# Mutating a minibinder against a *Brassica cretica* GST domain protein

The target is the GST C-terminal domain-containing protein from *Brassica cretica*.

Target sequence: MFNGFCLLEVVYEPADKIWSTKGEVQEKAKKEYIEALKILESELGNKPYFGGDNFGFIDIAMTGYYMWFEASEKCGNFSIEPECPTLMASAKRCLQRDSVVNSVPEPEKIVEFAFKIRKIYCV

Starting binder: SRAKRFIKFYLPALESKDGQQFFLKALEIYDPGDSEEDKEIIQEGIDAVNDDKKIEKFVEKILNN

Predicted structure:
């Protein structure tokens, strides 16, 4: 995993546009988002975590993106798992860790936060 | 700002004390490089966790730019 922040940057913009736009702009963002996630899945390979066999600091950064998966799917009306099943498995593994479960909001709260963003952008 | 984009993903965690610690770990990982703007935003995030009255203002700043 060489330069995890560069990989994370390609996810940020399309994710933000899924939450904050609609129509053709949002549809383009969904495609770009899946493309970026496929690159991340390729880098993950067969490892349970980006840190390898153990949850590492990089996985903390990834968990910030993982906790938005459901909200992004609802905002864009699409599914990630068919395109990125291995990444989704690692995401669920991270989100189910005791140290993470208590630290991140339930998916429903993140969906609410996403709709706050949409209200700010009038969409 | 690159720091604002990174931080936006972690704003929902600020709801709880455990989530605030998770947020601080994420800030520790982020490298602002030579960007003075990004360094200031990181410090503002740290300050917001240390002072509950600043959290709402910080969240609004990240979301509105």
């Amino acid at each position: 995993m060489f330069n995890g922040f560069c990989l994370l940057e390609v996810v940020y913009e399309p994710a933000d546009k899924i939450w904050s736009t609609k129509g053709e702009v949002q549809e383009k963002a969904k495609k770009e988002y899946i493309e970026a996630l496929k690159i991340l899945e390729s880098e993950l390979g067969n490892k349970p975590y980006f840190g390898g066999d153990n949850f590492g600091f990089i996985d903390i950064a990834m968990t910030g993106y993982y906790m938005w998966f459901e909200a992004s799917e609802k905002c864009g009306n699409f599914s990630i798992e068919p395109e990125c099943p291995t990444l989704m498995a690692s995401a669920k593994r991270c989100l189910q860790r005791d140290s993470v479960v208590n630290s991140v909001p339930e998916p429903e709260k993140i969906v609410e936060f996403a709709f706050k963003i949409r209200k700010i952008y009038c969409v | 700002s690159r720091a604002k984009r990174f931080i936006k993903f972690y704003l929902p965690a600020l709801e709880s004390k455990d989530g605030q610690q998770f947020f601080l770990k994420a800030l520790e990982i982020y490298d602002p490089g030579d960007s003075e703007e990004d360094k200031e935003i990181i410090q503002e995030g740290i300050d917001a966790v240390n002072d509950d009255k600043k959290i709402e203002k910080f969240v609004e700043k990240i979301l509105n730019n």

All structures here are modeled, so read every effect on binding as a prediction rather than a measurement.

## Y10T

Y10T likely disfavors complex formation, and strongly. In the starting design, Y10 on binder helix 1 lies against target A61 and G64 and hydrogen bonds to the backbone of I60 and A61. The mutant has no reliable bound model, but a short, branched threonine probably cannot fill the ring's space. The starting design stays.

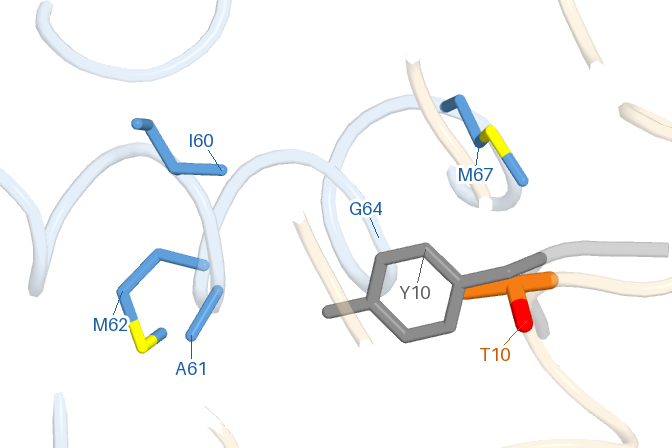
Y10T near target I60, A61, G64 and M67, with the old side chain gray, the new one orange and target residues blue. Here and below, any dashes link polar atoms that lie close in one sampled model; some don't hold up in repeat predictions, and the text doesn't count them.

## F22Y

The predicted verdict on F22Y is a loss, and the mutation is dropped. F22, on binder helix 2, rests against target T63, S103 and V104. The mutant cannot be placed with confidence; the added hydroxyl may crowd this pocket or be costly to bury.

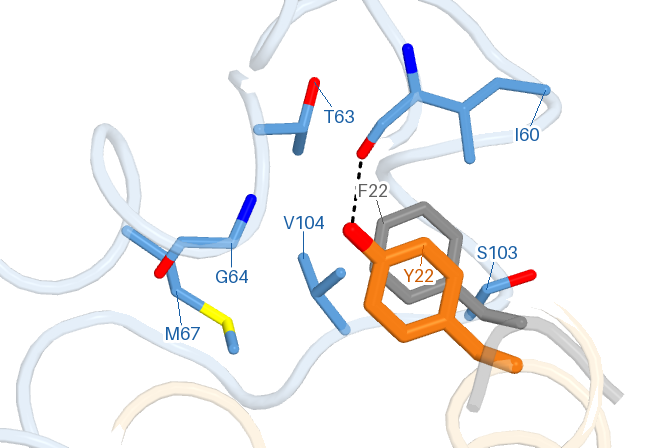
F22Y with target T63, M67, S103 and V104.

## R5H

The R5H mutant comes out about level with the starting design in predicted affinity and is not kept. R5, on binder helix 1, forms salt bridges with target E9 and E13 and leans on Y12. Histidine retains only the Y12 contact, while binder D31 picks up target F5. The salt bridges appear dispensable in this setting.

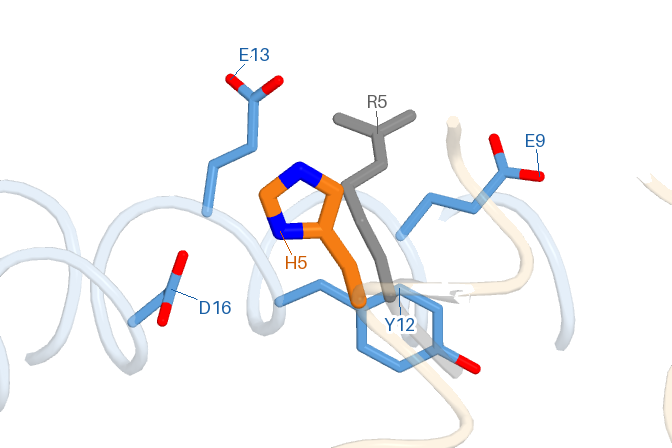
R5H with target E9, Y12, E13 and D16.

## I29K

The I29K substitution is predicted to be roughly neutral for affinity, so isoleucine stays. From binder helix 2, I29 touches target F5, F57 and I60, whereas lysine reaches only F57. Elsewhere, binder P12 gains target I110 and binder F22 loses target V104. This looks like a rim position, where lysine can use its aliphatic stem and leave its charge in water.

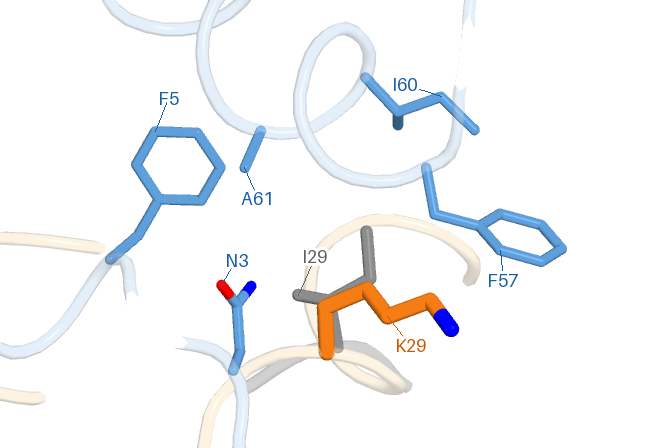
I29K beside target F5, F57, I60 and A61.

## P12I

Here the mutation is P12I, and modeled binding is greatly diminished by it. P12, in binder helix 1, nestles against the rings of target W68 and F113. No dependable complex emerges with isoleucine. Proline's compact ring suits aromatic faces and constrains the backbone, and either property could matter. Proline is retained.

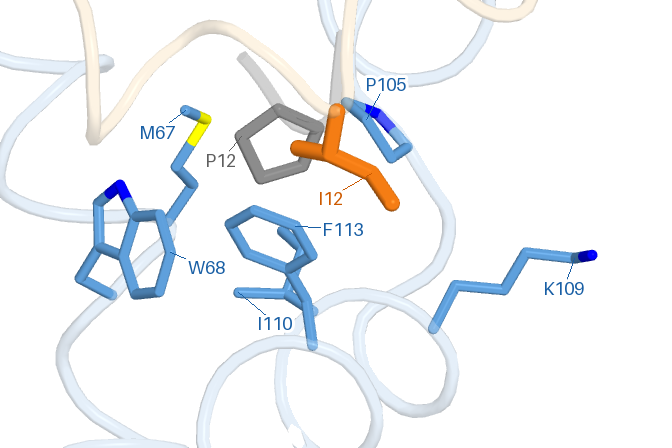
P12I among target W68, P105, I110 and F113.

## L11V

The computed effect of L11V on binding is about neutral, and it is not carried forward. L11, on binder helix 1, sits against target F113, which the shorter valine only grazes. Binder L63 also loses target I117 and I120, while binder F6, Y10 and F22 gain target A61, M67 and V100, respectively. These shifts may offset one another.

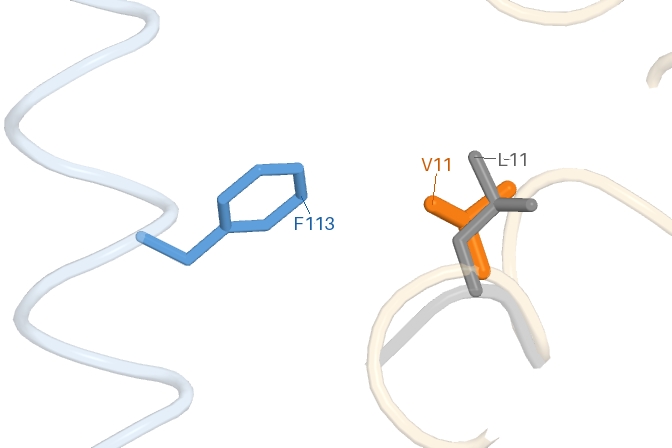
L11V next to target F113.

## Y30F

Y30F likely leaves complex formation much as it was, and tyrosine stays. Y30, in a binder loop, contacts target F5; phenylalanine gives that up and merely brushes target Y12. Neither the hydroxyl nor the original contact seems to contribute much.

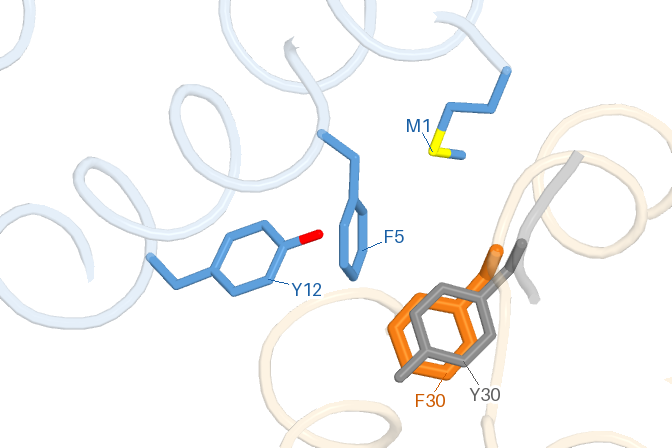
Y30F with target M1, F5 and Y12.

## A26Y

For A26Y, the predicted verdict is a heavy loss, so it is discarded. A26, on binder helix 2, makes no persistent target contact, and the mutant gives no trustworthy bound structure, so contacts do not explain the result. A tyrosine may simply be too large for the space between this helix and the target.

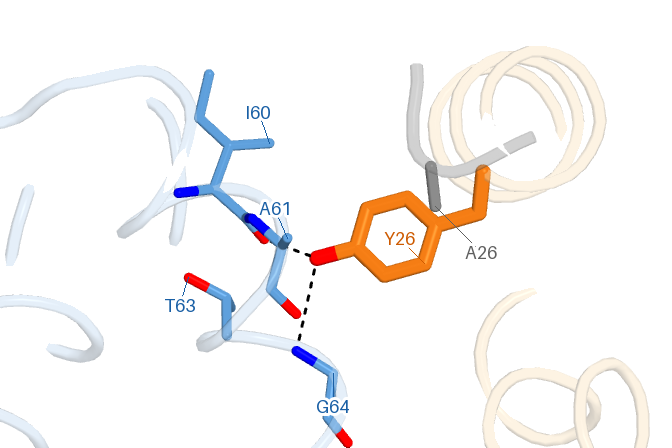
A26Y near target I60, A61, T63 and G64.

## Y10M

The Y10M mutant shows a predicted loss of affinity and is set aside. Methionine has neither the ring that covers target A61 and G64 nor the hydroxyl that bonds to the target backbone, and its bound arrangement is uncertain. The penalty is milder than with threonine, perhaps because a longer hydrophobic chain partly substitutes for the ring.

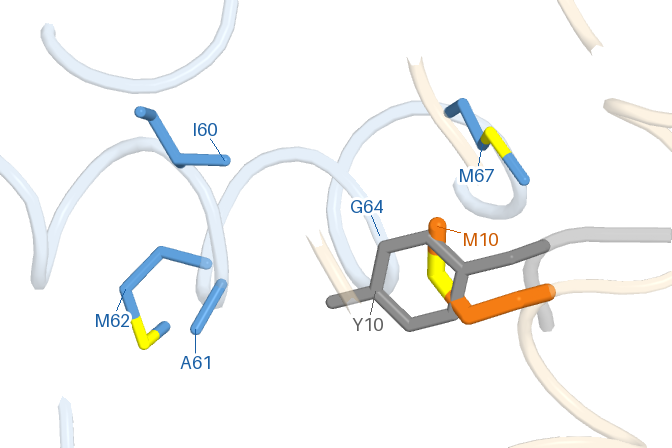
Y10M with target I60, A61, G64 and M67.

## P12R

The P12R substitution is expected to reduce affinity sharply and is not kept. It puts a long, charged side chain where proline meets target W68 and F113, and the model finds no convincing placement. Since hydrophobic isoleucine also fares badly, the requirement is probably proline's size or backbone geometry rather than just a lack of charge.

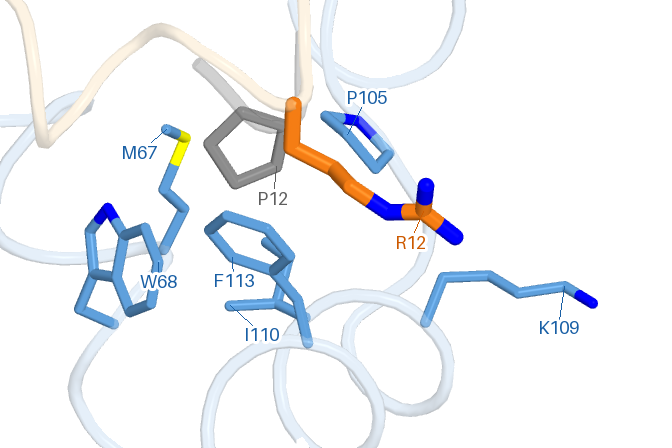
P12R among target W68, K109, I110 and F113.

## F9E

With F9E, predicted binding is severely diminished, and the starting design remains the best design so far. F9, on binder helix 1, is surrounded by target Y12, A15, W19, G64, Y65 and W68, with a backbone hydrogen bond to W68. The mutant yields no well-defined complex. Burying a carboxylate in this largely aromatic pocket would presumably cost both packing and hydration.

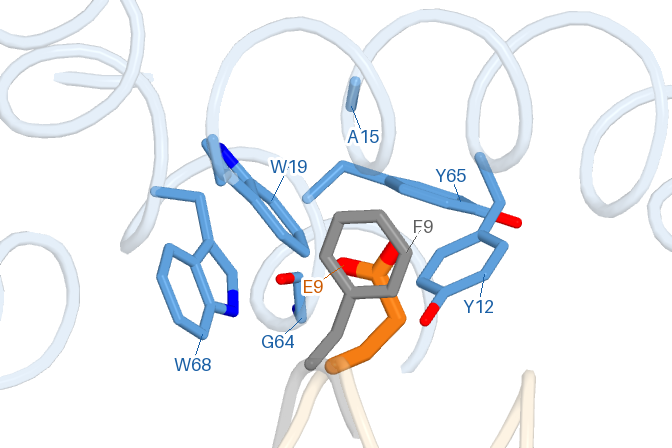
F9E with target Y12, A15, W19, G64, Y65 and W68.

## R5F

The modeled effect of R5F on binding is essentially neutral, so arginine stays. Phenylalanine gives up the salt bridges to target E9 and E13, keeps Y12 and adds contact with D16. As with histidine, a flat side chain against target Y12 seems an adequate replacement.

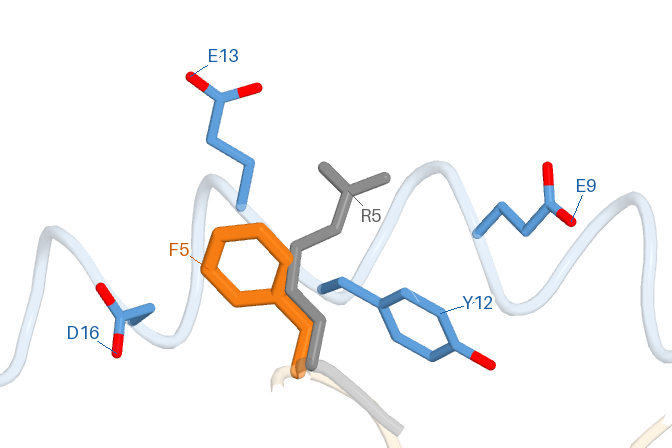
R5F beside target E9, Y12, E13 and D16.

## Y10F

Y10F likely favors complex formation by a wide margin, and this mutant becomes the best design so far. Removing the hydroxyl ends the hydrogen bonding to the backbone of target I60 and A61, but the ring stays on A61 and G64 and now reaches M67. Binder R2 gains a hydrogen bond to the backbone of target F5, binder F6 meets target A61, and binder F9 trades target A15 for L8.

Taken with the threonine and methionine mutants, this suggests that the ring is what counts. The small side chain of target A61 and the lack of one at G64 leave a flat helical surface suited to an aromatic group. The hydroxyl probably costs more in desolvation or fit than its hydrogen bonding returns.

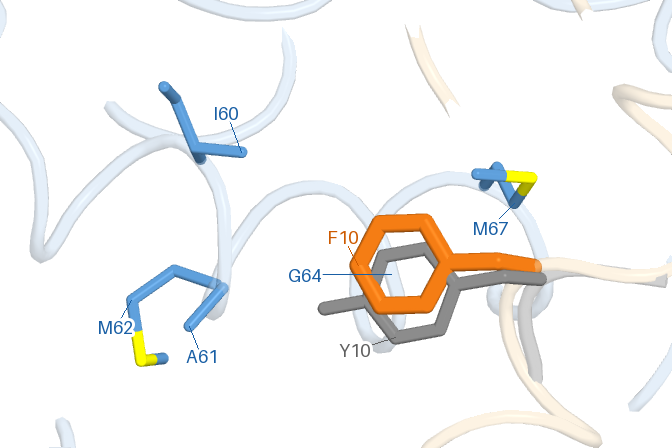
Y10F with target I60, A61, G64 and M67.

## F22W

Added to the Y10F design, F22W is judged a large loss in predicted binding and is dropped. In this background, binder F22 contacts target I60, T63, S103 and V104. Tryptophan loses V104 but adds F55, V100 and a hydrogen bond to T63, while binder R2 loses its bond to the backbone of target F5. Those contacts hardly account for so large a drop. Since tyrosine also loses here, the pocket may resist rings that are larger or more polar than phenylalanine's.

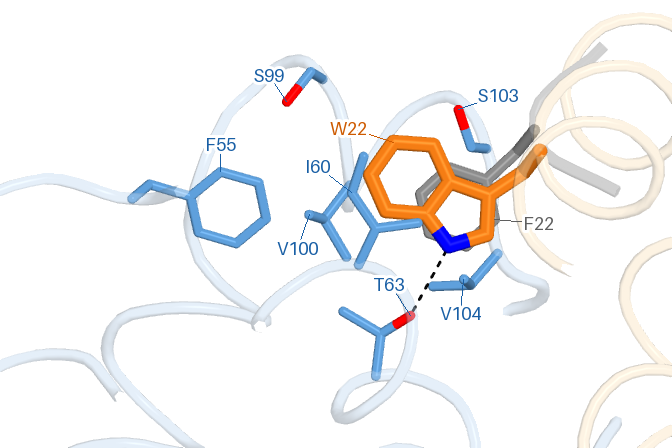
F22W among target F55, I60, T63, V100, S103 and V104.

## G19T

The G19T mutant, also built on Y10F, shows a predicted affinity gain and becomes the best design so far. G19, in a binder loop, only skims target S103, whereas threonine settles against S103, V104 and P105. Nearby, binder A13 gains target P105, and binder E15 gains target F113 and a salt bridge with K116.

In exchange, binder R5 loses its salt bridge to target E13, and binder F6 and F10 lose target L8 and M67, respectively. Threonine plausibly fills a gap and steadies a flexible loop, although its direct packing cannot be separated from the shifts around it.

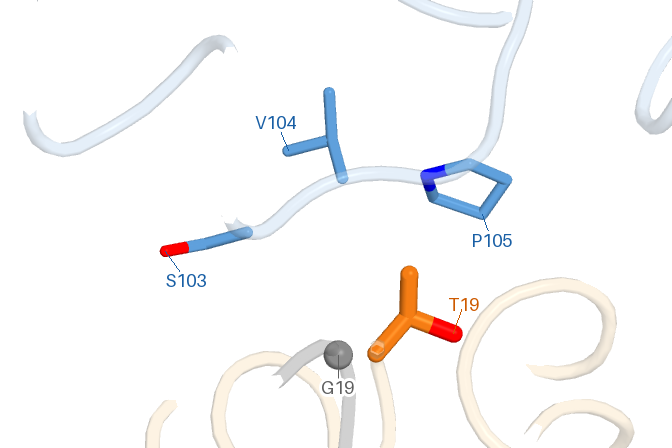
G19T beside target S103, V104 and P105.

## R5I

The R5I substitution, made on the design carrying Y10F and G19T, greatly reduces predicted affinity and is rejected. Isoleucine keeps arginine's contacts with target L8 and Y12 but loses the salt bridge to E9. That alone is an incomplete explanation, because histidine and phenylalanine lose the same bridge with little effect in the starting design. The bridge may matter more in this background, or a β-branched side chain may fit this helical site poorly.

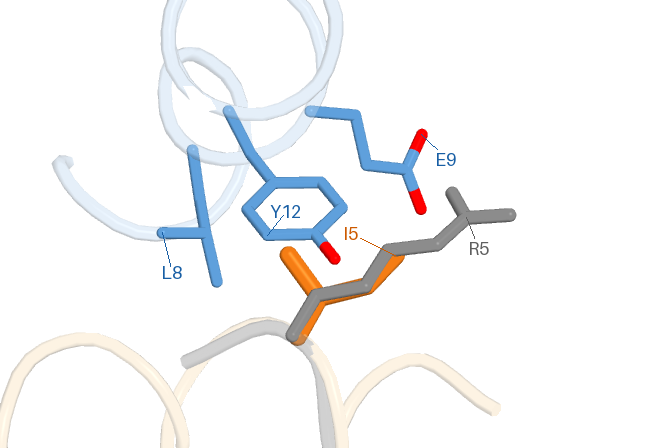
R5I with target L8, E9 and Y12.

## The design with Y10F and G19T

The best design overall carries Y10F and G19T. It is predicted to bind far better than the starting design, and its interface is modeled with confidence.

Final binder: SRAKRFIKFFLPALESKDTQQFFLKALEIYDPGDSEEDKEIIQEGIDAVNDDKKIEKFVEKILNN

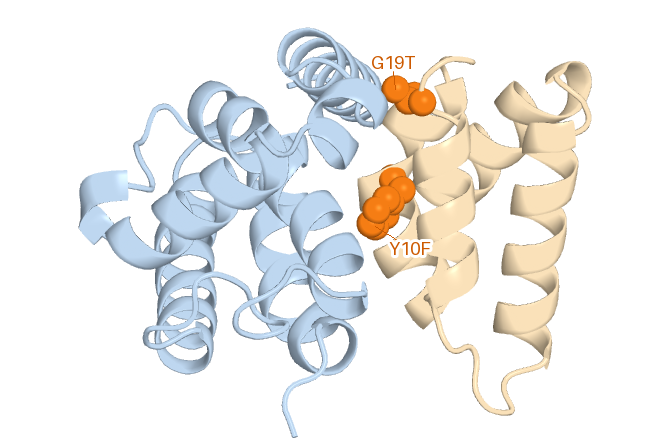
The whole final complex, with the target pale blue, the binder pale orange and the side chains of binder F10 and T19 as orange spheres.

## What this target wants from a binder

The predictions favor a core of closely fitted phenylalanines. Binder F9 occupies the pocket lined by target Y12, W19, Y65 and W68, binder F10 covers target A61 and G64, and binder F22 sits against target T63, M67, S103 and V104. Beside these, they favor proline at binder position 12, against target W68 and F113, and threonine over glycine at position 19, against target S103 to P105.

The periphery looks more forgiving: valine at binder position 11, lysine at 29 and phenylalanine at 30 each change little. Arginine is the safest choice at binder position 5, near target E9 and Y12, although flat rings are tolerated in the starting design.

On the binder, the predictions argue against a negative charge at 9, a hydroxyl or loss of the ring at 10, replacing proline with something bulkier at 12, larger or more polar rings at 22, a big side chain at 26 and isoleucine at 5. Within the core, they favor a snug nonpolar fit over an extra side-chain hydrogen bond.